# A helical minibinder against the methionine patch of an mRNA interferase

A methionine on a short helix sat in the middle of the site on this mRNA interferase, surrounded by nonpolar side chains, a tyrosine, a glutamate and the threonines of nearby strands. A 67-residue helical minibinder was modelled across that surface. All structures here were computed, as was every verdict on whether a mutation helped, hurt or left binding alone; nothing was measured.

Target sequence: MELKQYEIVLVNLDSTMSSEVKKTRPCVILSPNEMNKYLRTIVIAPITHSSKNYPTRIAIIGKTTDGWIMLDQIRTIDRQRIIKALGTISEKEIYAVKSIIKETFVD

Starting binder: PSEFYKEFVEFAKENGYELTKESVTEIFEKFIKSEGFGIVLENEENKEGLKPLAEDYYEMYLEELKQ

At the start, target Met35 was contacted by binder Phe4, Ile32, Phe37, Val40 and Leu53. Binder Ser2, Asn46 and Asp56 hydrogen-bonded to target Glu34, Thr41 and Tyr38, respectively. Each design was made from, and compared with, the best one so far, called the incumbent.

## Around target Thr41 and Val43

The first design, I39M, scored above the starting binder and became the incumbent. In helix 3, binder Ile39 had rested against target Val43, Arg75 and Thr76. Methionine kept Val43 and Thr76 but let go of Arg75, so the gain did not come from reaching more residues. A flexible, unbranched side chain may simply have fitted the strand surface better than a β-branched one.

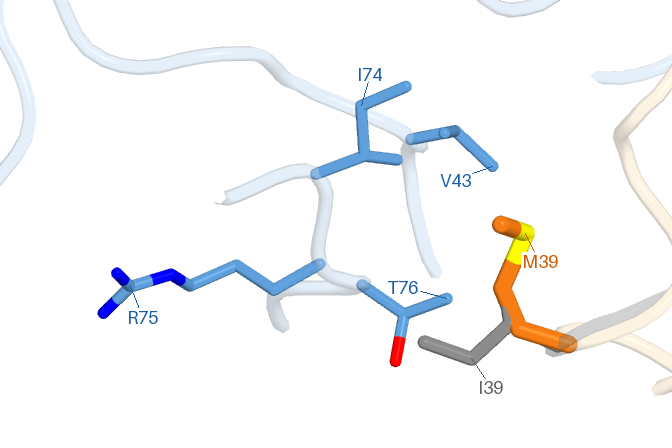
I39M beside target Val43, Ile74, Arg75 and Thr76, with the old side chain in gray, the new one in orange and target residues in blue. In every panel, a dashed line is a polar contact in that particular model; the text goes by what most predictions agree on, which may be fewer bonds.

With S34L+F37N+V40Y, computed binding went down sharply. Binder Ser34, in helix 2, had only grazed target Val106. In helix 3, Phe37 had covered target Leu30, Ser31, Pro32, Met35 and Val43, while Val40 had met target Met35 and Leu39. The variant could not be placed reliably on the target. A small polar amide on a greasy patch and a bulky ring in a valine's space were both plausible causes, but this design could not separate the mutations.

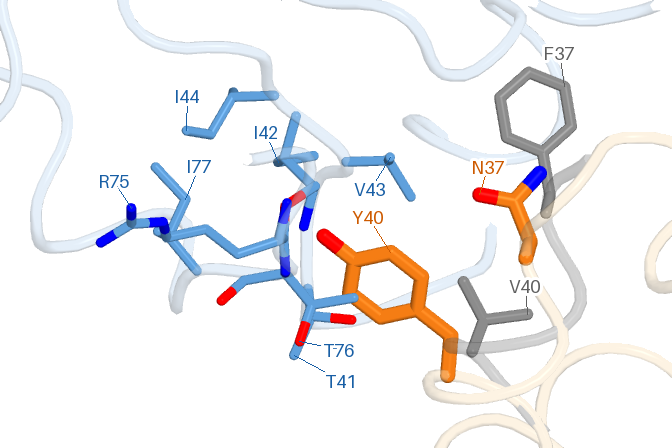
F37N and V40Y, overlaid on the earlier design's pose, near target Thr41 to Ile44 and Arg75 to Ile77.

N46W made a far poorer predicted binder. Binder Asn46, in helix 4, had touched target Leu39 and hydrogen-bonded to Thr41, whereas the tryptophan variant gave no trustworthy complex. The indole was probably too large for this spot and unable to reproduce the amide's hydrogen bonding.

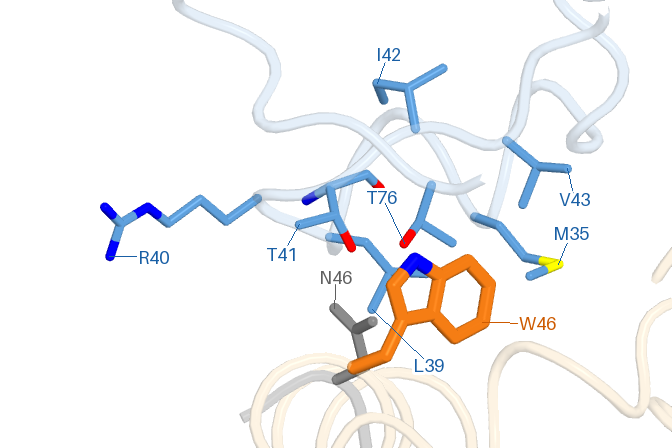
N46W among target Met35, Leu39, Arg40, Thr41, Val43 and Thr76.

Next came F37A, which scored far below the incumbent. Alanine removed the binder ring that had spanned target Leu30 to Pro32, Met35 and Val43, and the binding mode became uncertain. As a lone mutation, it showed that Phe37 mattered in its own right, most likely by burying a broad nonpolar surface that a methyl group could not cover.

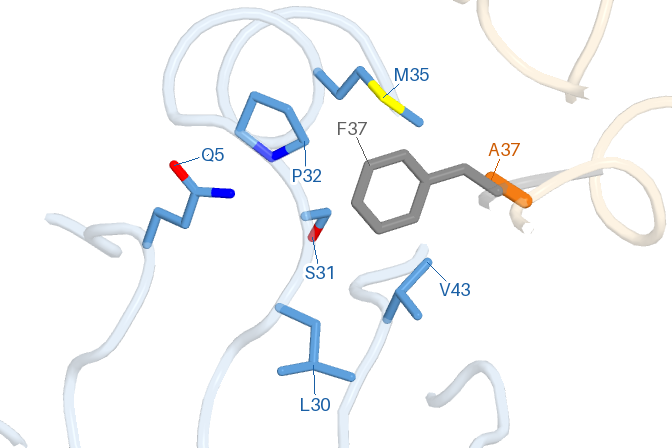
F37A, superimposed on the earlier design's pose, with target Leu30, Ser31, Pro32, Met35 and Val43.

## Binder helix 4, from target Glu34 to Thr41

Computed binding went up with Y57F, and the mutation was carried forward. Binder Tyr57, in helix 4, had hardly reached target Glu34, while phenylalanine settled against it. The two differ only by a hydroxyl, and removing it may have let the ring lie closer to the aliphatic part of the glutamate without having to bury a polar group.

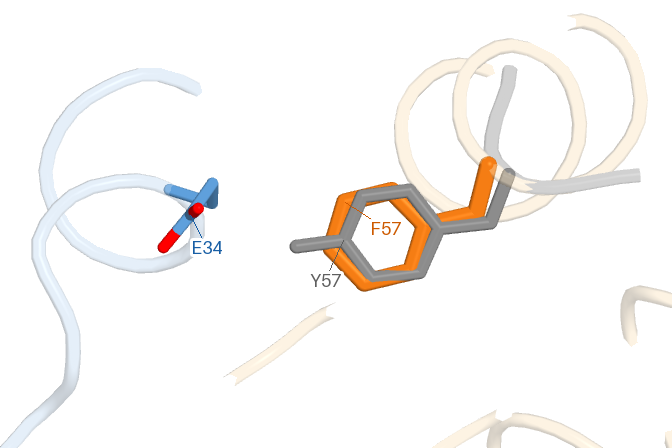
Y57F next to target Glu34.

The design F37M+N46Y+F57R was expected to be a much weaker binder. It replaced the ring over the target's Met35 patch, the ring against Glu34, and binder Asn46, which in the incumbent hydrogen-bonded to target Thr41 and the backbone of Arg40 and Thr41. No dependable arrangement emerged from which to read new contacts. The earlier single mutations made positions 37 and 46 reasonable suspects, although the arginine could also have contributed.

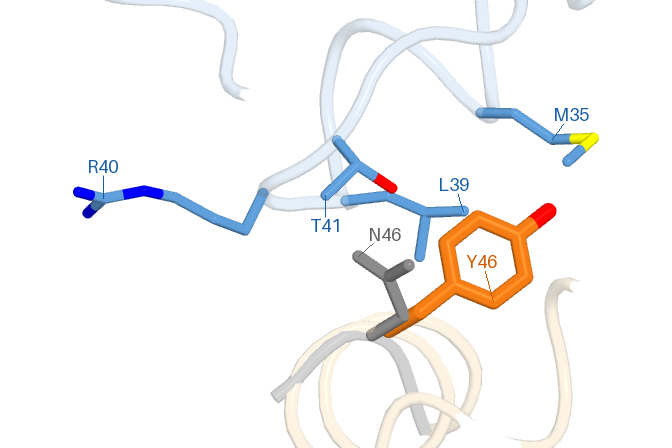
N46Y, laid over the earlier design's pose, beside target Met35, Leu39, Arg40 and Thr41.

E7K+N46D+P52E was a better predicted binder and took over as the incumbent. Position 7, in binder helix 1, had no lasting target contact before or after. Asp46 kept the asparagine's contacts with target Leu39, Arg40 and Thr41, and Glu52 lay against target Tyr38 as the proline had. Nearby, binder Asn43, in a loop, gained hydrogen bonds to target Thr41 and Thr76, and binder Glu45 came against target Arg40. Removing a proline may have steadied helix 4, and a carboxylate is a good acceptor for backbone NH groups, but no single mutation could be credited.

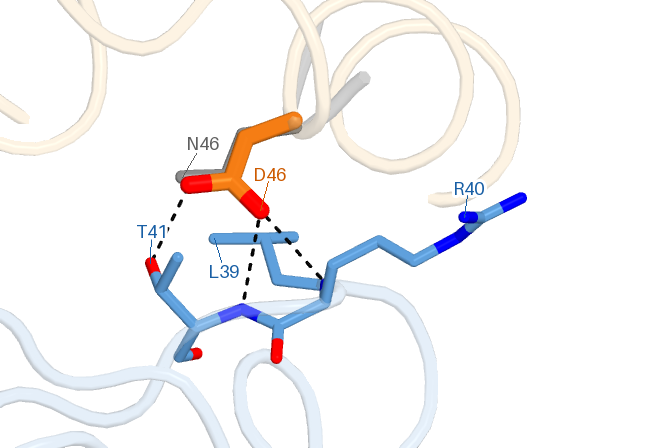
N46D with target Leu39, Arg40 and Thr41.

The reversion D46N left computed binding about the same, so the incumbent kept Asp46. Asparagine retained the hydrogen bonds to target Thr41 and the Arg40 and Thr41 backbone, though it sat less snugly against Thr41. Binder Asn43 lost its bonds to target Thr41 and Thr76, and binder Glu45 lost touch with Thr41. Apparently neither the charge at position 46 nor those Asn43 bonds were needed for the preceding gain.

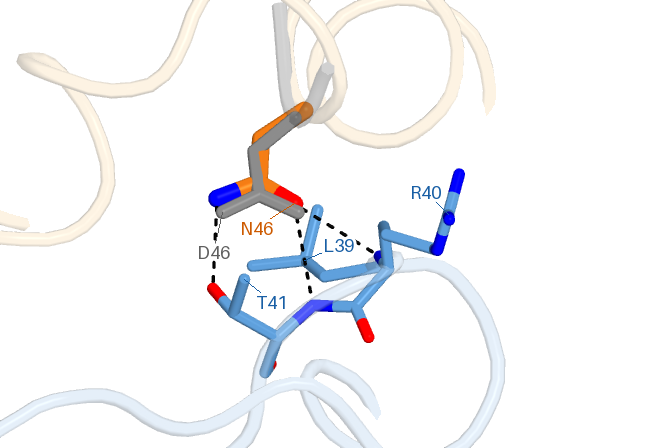
D46N with target Leu39, Arg40 and Thr41.

D46L+G49L+L53Y, all in helix 4, scored far below the incumbent. Leucine at position 46 had no side-chain group to hydrogen-bond with target Arg40 and Thr41. Binder Gly49 had only skimmed target Tyr38 and Leu39, and binder Leu53 had nestled among target Glu34, Met35 and Tyr38. The variant's placement was too uncertain to interpret, but lost polar contacts and extra bulk along a close-fitting helix face were both possible explanations.

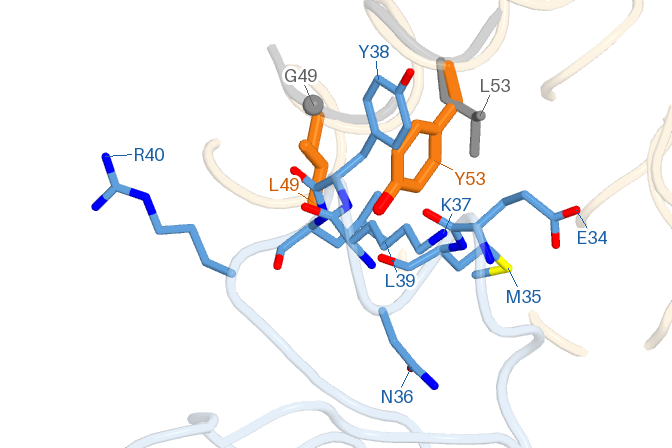
L53Y and G49L, overlaid on the earlier design's pose, along target Glu34 to Arg40.

## Beside target Tyr38 and Met35

D56E scored about level with the incumbent and was not kept. Binder Asp56, in helix 4, had both touched target Tyr38 and hydrogen-bonded to it. The longer glutamate stayed in contact but lost the bond, which suggested that this bond contributed little, as is common where water can take its place.

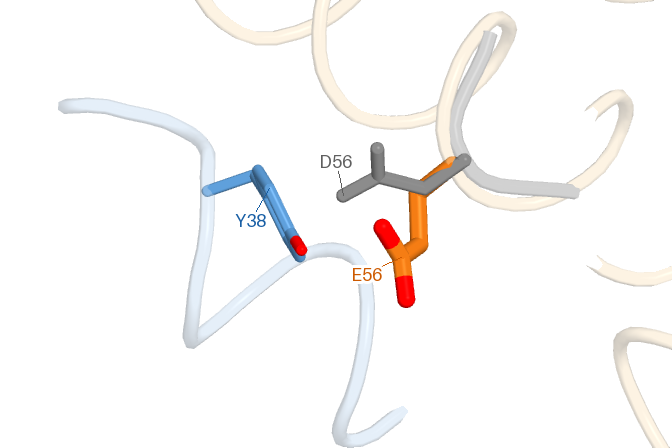
D56E beside target Tyr38.

Computed binding went down steeply with E52W. Tryptophan in helix 4 still lay against target Tyr38, as the glutamate had. Further off, binder Asn43 lost its bonds to target Thr41 and Thr76, and binder Glu45 parted from Thr41. The same losses had been harmless in D46N, so the contacts did not explain the size of this drop.

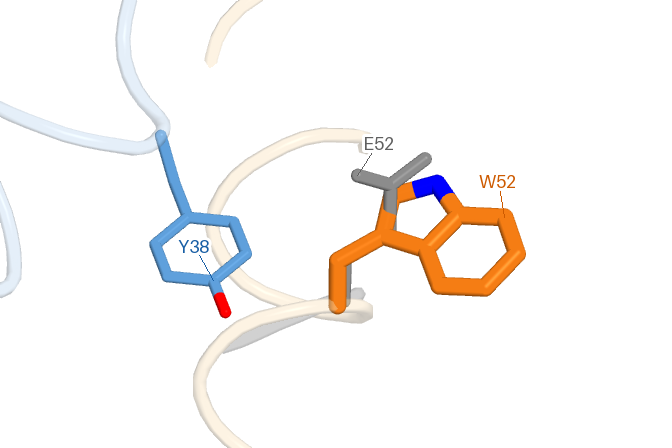
E52W beside target Tyr38.

I32K gave a much poorer predicted binder. Lysine, in helix 2, still reached target Met35 as the isoleucine had, but the surroundings shifted. Binder Val40 moved from target Leu39 to Thr41, binder Asn43 lost its bond to target Thr76, and binder Glu45 traded its Thr41 contact for a salt bridge with target Arg40. The likeliest reading was that a charge beside the nonpolar cluster cost more than the new salt bridge returned.

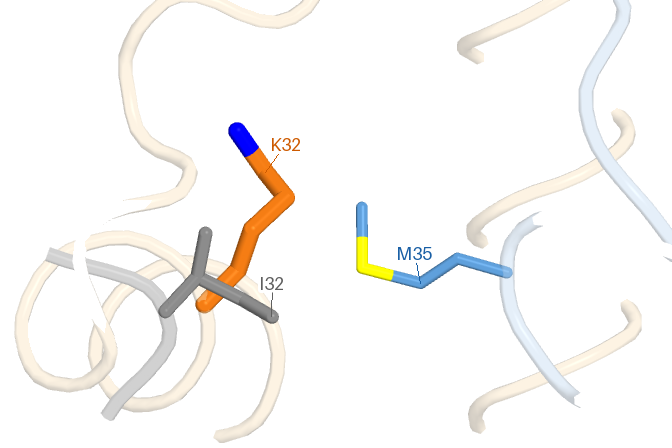
I32K next to target Met35.

The G49I design was expected to be a far weaker binder. Where the helix 4 glycine had scarcely met target Tyr38 and Leu39, isoleucine pressed against both, and binder Asp46 gained contact with target Arg40. However, binder Ile32 came away from target Met35, and Asn43 lost its bonds to target Thr41 and Thr76. The branched side chain may have acted as a wedge, adding local contact while unseating the binder elsewhere.

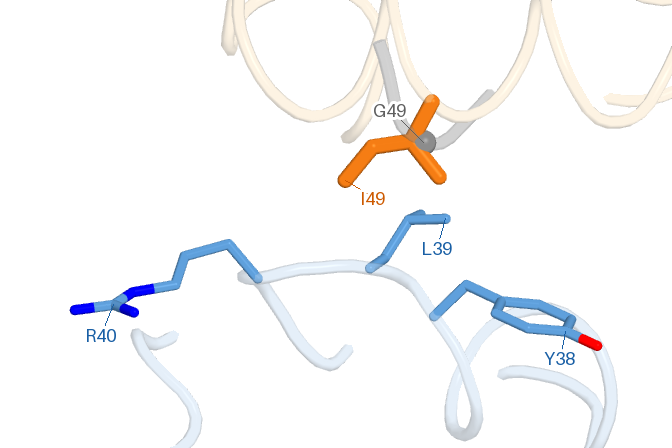
G49I facing target Tyr38, Leu39 and Arg40.

With I32V+E52L+D56W, computed binding was essentially unchanged, and the incumbent stayed. The shorter Val32 only brushed target Met35, while Leu52 and Trp56 both leaned on target Tyr38, without the former Asp56 hydrogen bond. Gains and losses could have cancelled. Still, the result suggested that position 32 tolerated a smaller nonpolar residue better than a charge, and that the trouble with E52W had been more than the loss of glutamate.

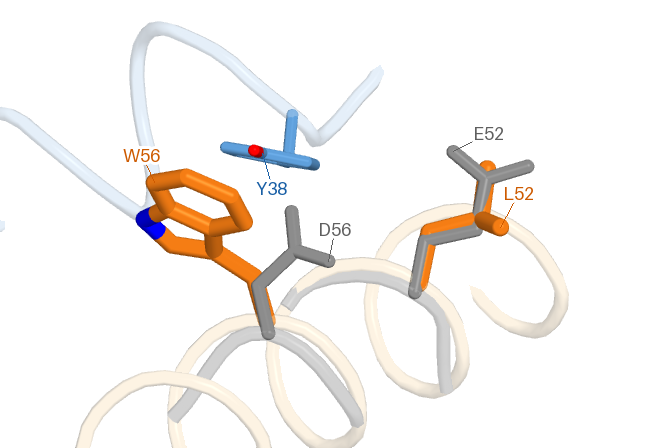
D56W and E52L around target Tyr38.

## The flanks at target Pro32 and Leu39

F4L+G38E+G49A scored below the incumbent. In binder helix 1, Leu4 kept target Pro32 and Glu34 but no longer reached Met35 as the phenylalanine had. Binder position 38, in helix 3, made no persistent contact either way. Ala49 sat more firmly than glycine against target Tyr38 and Leu39, and, as with G49I, binder Ile32 lost Met35 and Asn43 lost its hydrogen bonds. That resemblance hinted at crowding at position 49, but the shorter Leu4 or the new glutamate could also have been responsible.

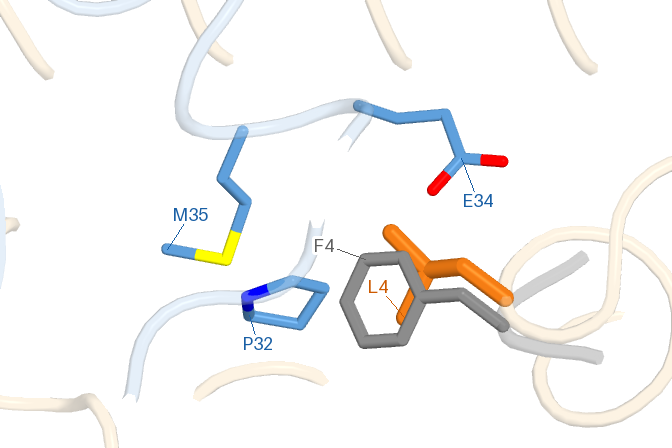
F4L near target Pro32, Glu34 and Met35.

L50V was about as good a predicted binder as the incumbent and was not adopted. Valine in helix 4 preserved the leucine's contact with target Leu39, so a smaller aliphatic group seemed sufficient. Binder Ile32 again came away from target Met35, suggesting that this loss alone had not caused the drops seen when Gly49 was replaced.

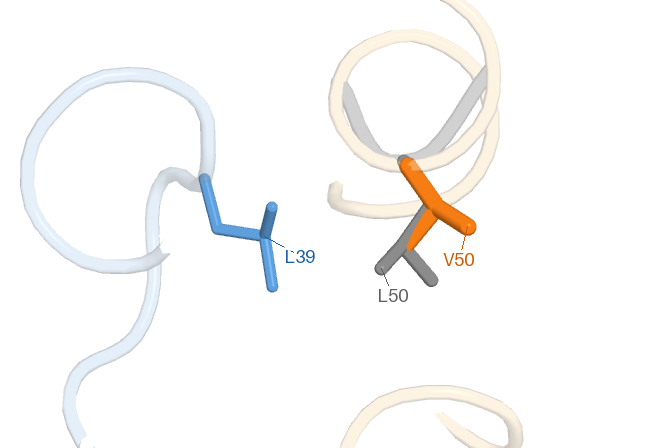
L50V against target Leu39.

## The whole interface

The best design overall carried E7K+I39M+N46D+P52E+Y57F and scored far above the starting binder.

Final binder: PSEFYKKFVEFAKENGYELTKESVTEIFEKFIKSEGFGMVLENEEDKEGLKELAEDFYEMYLEELKQ

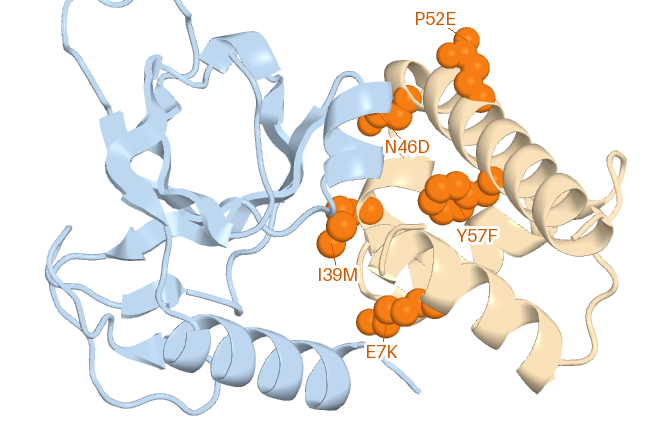
The final complex, with the target in pale blue, the binder in pale orange and side chains that differ from the start as orange spheres.

## What this target wanted

The predictions favored a nonpolar cover over target Met35 and its neighbors, supplied by binder Phe4, Ile32, Phe37, Val40 and Leu53. The evidence was clearest for a large ring at position 37 and an uncharged, nonpolar residue at 32, since the other three were changed only in combination. Methionine was preferred to isoleucine at 39, against target Val43 and Thr76, and phenylalanine to tyrosine at 57, against target Glu34.

Along helix 4, they favored a compact hydrogen-bonding residue at 46, either Asp or Asn, to meet target Thr41 and the adjacent backbone, and glycine at 49, where the helix passed target Tyr38 and Leu39. Positions 50 and 56 were more forgiving. Position 52 accepted glutamate and, alongside other mutations, leucine.

The changes to avoid, by these predictions, were stripping the ring from 37, putting lysine at 32, adding bulk at 46 or 49, and placing tryptophan at 52. An extra contact or salt bridge was not enough to raise computed binding when the new side chain suited its surroundings poorly.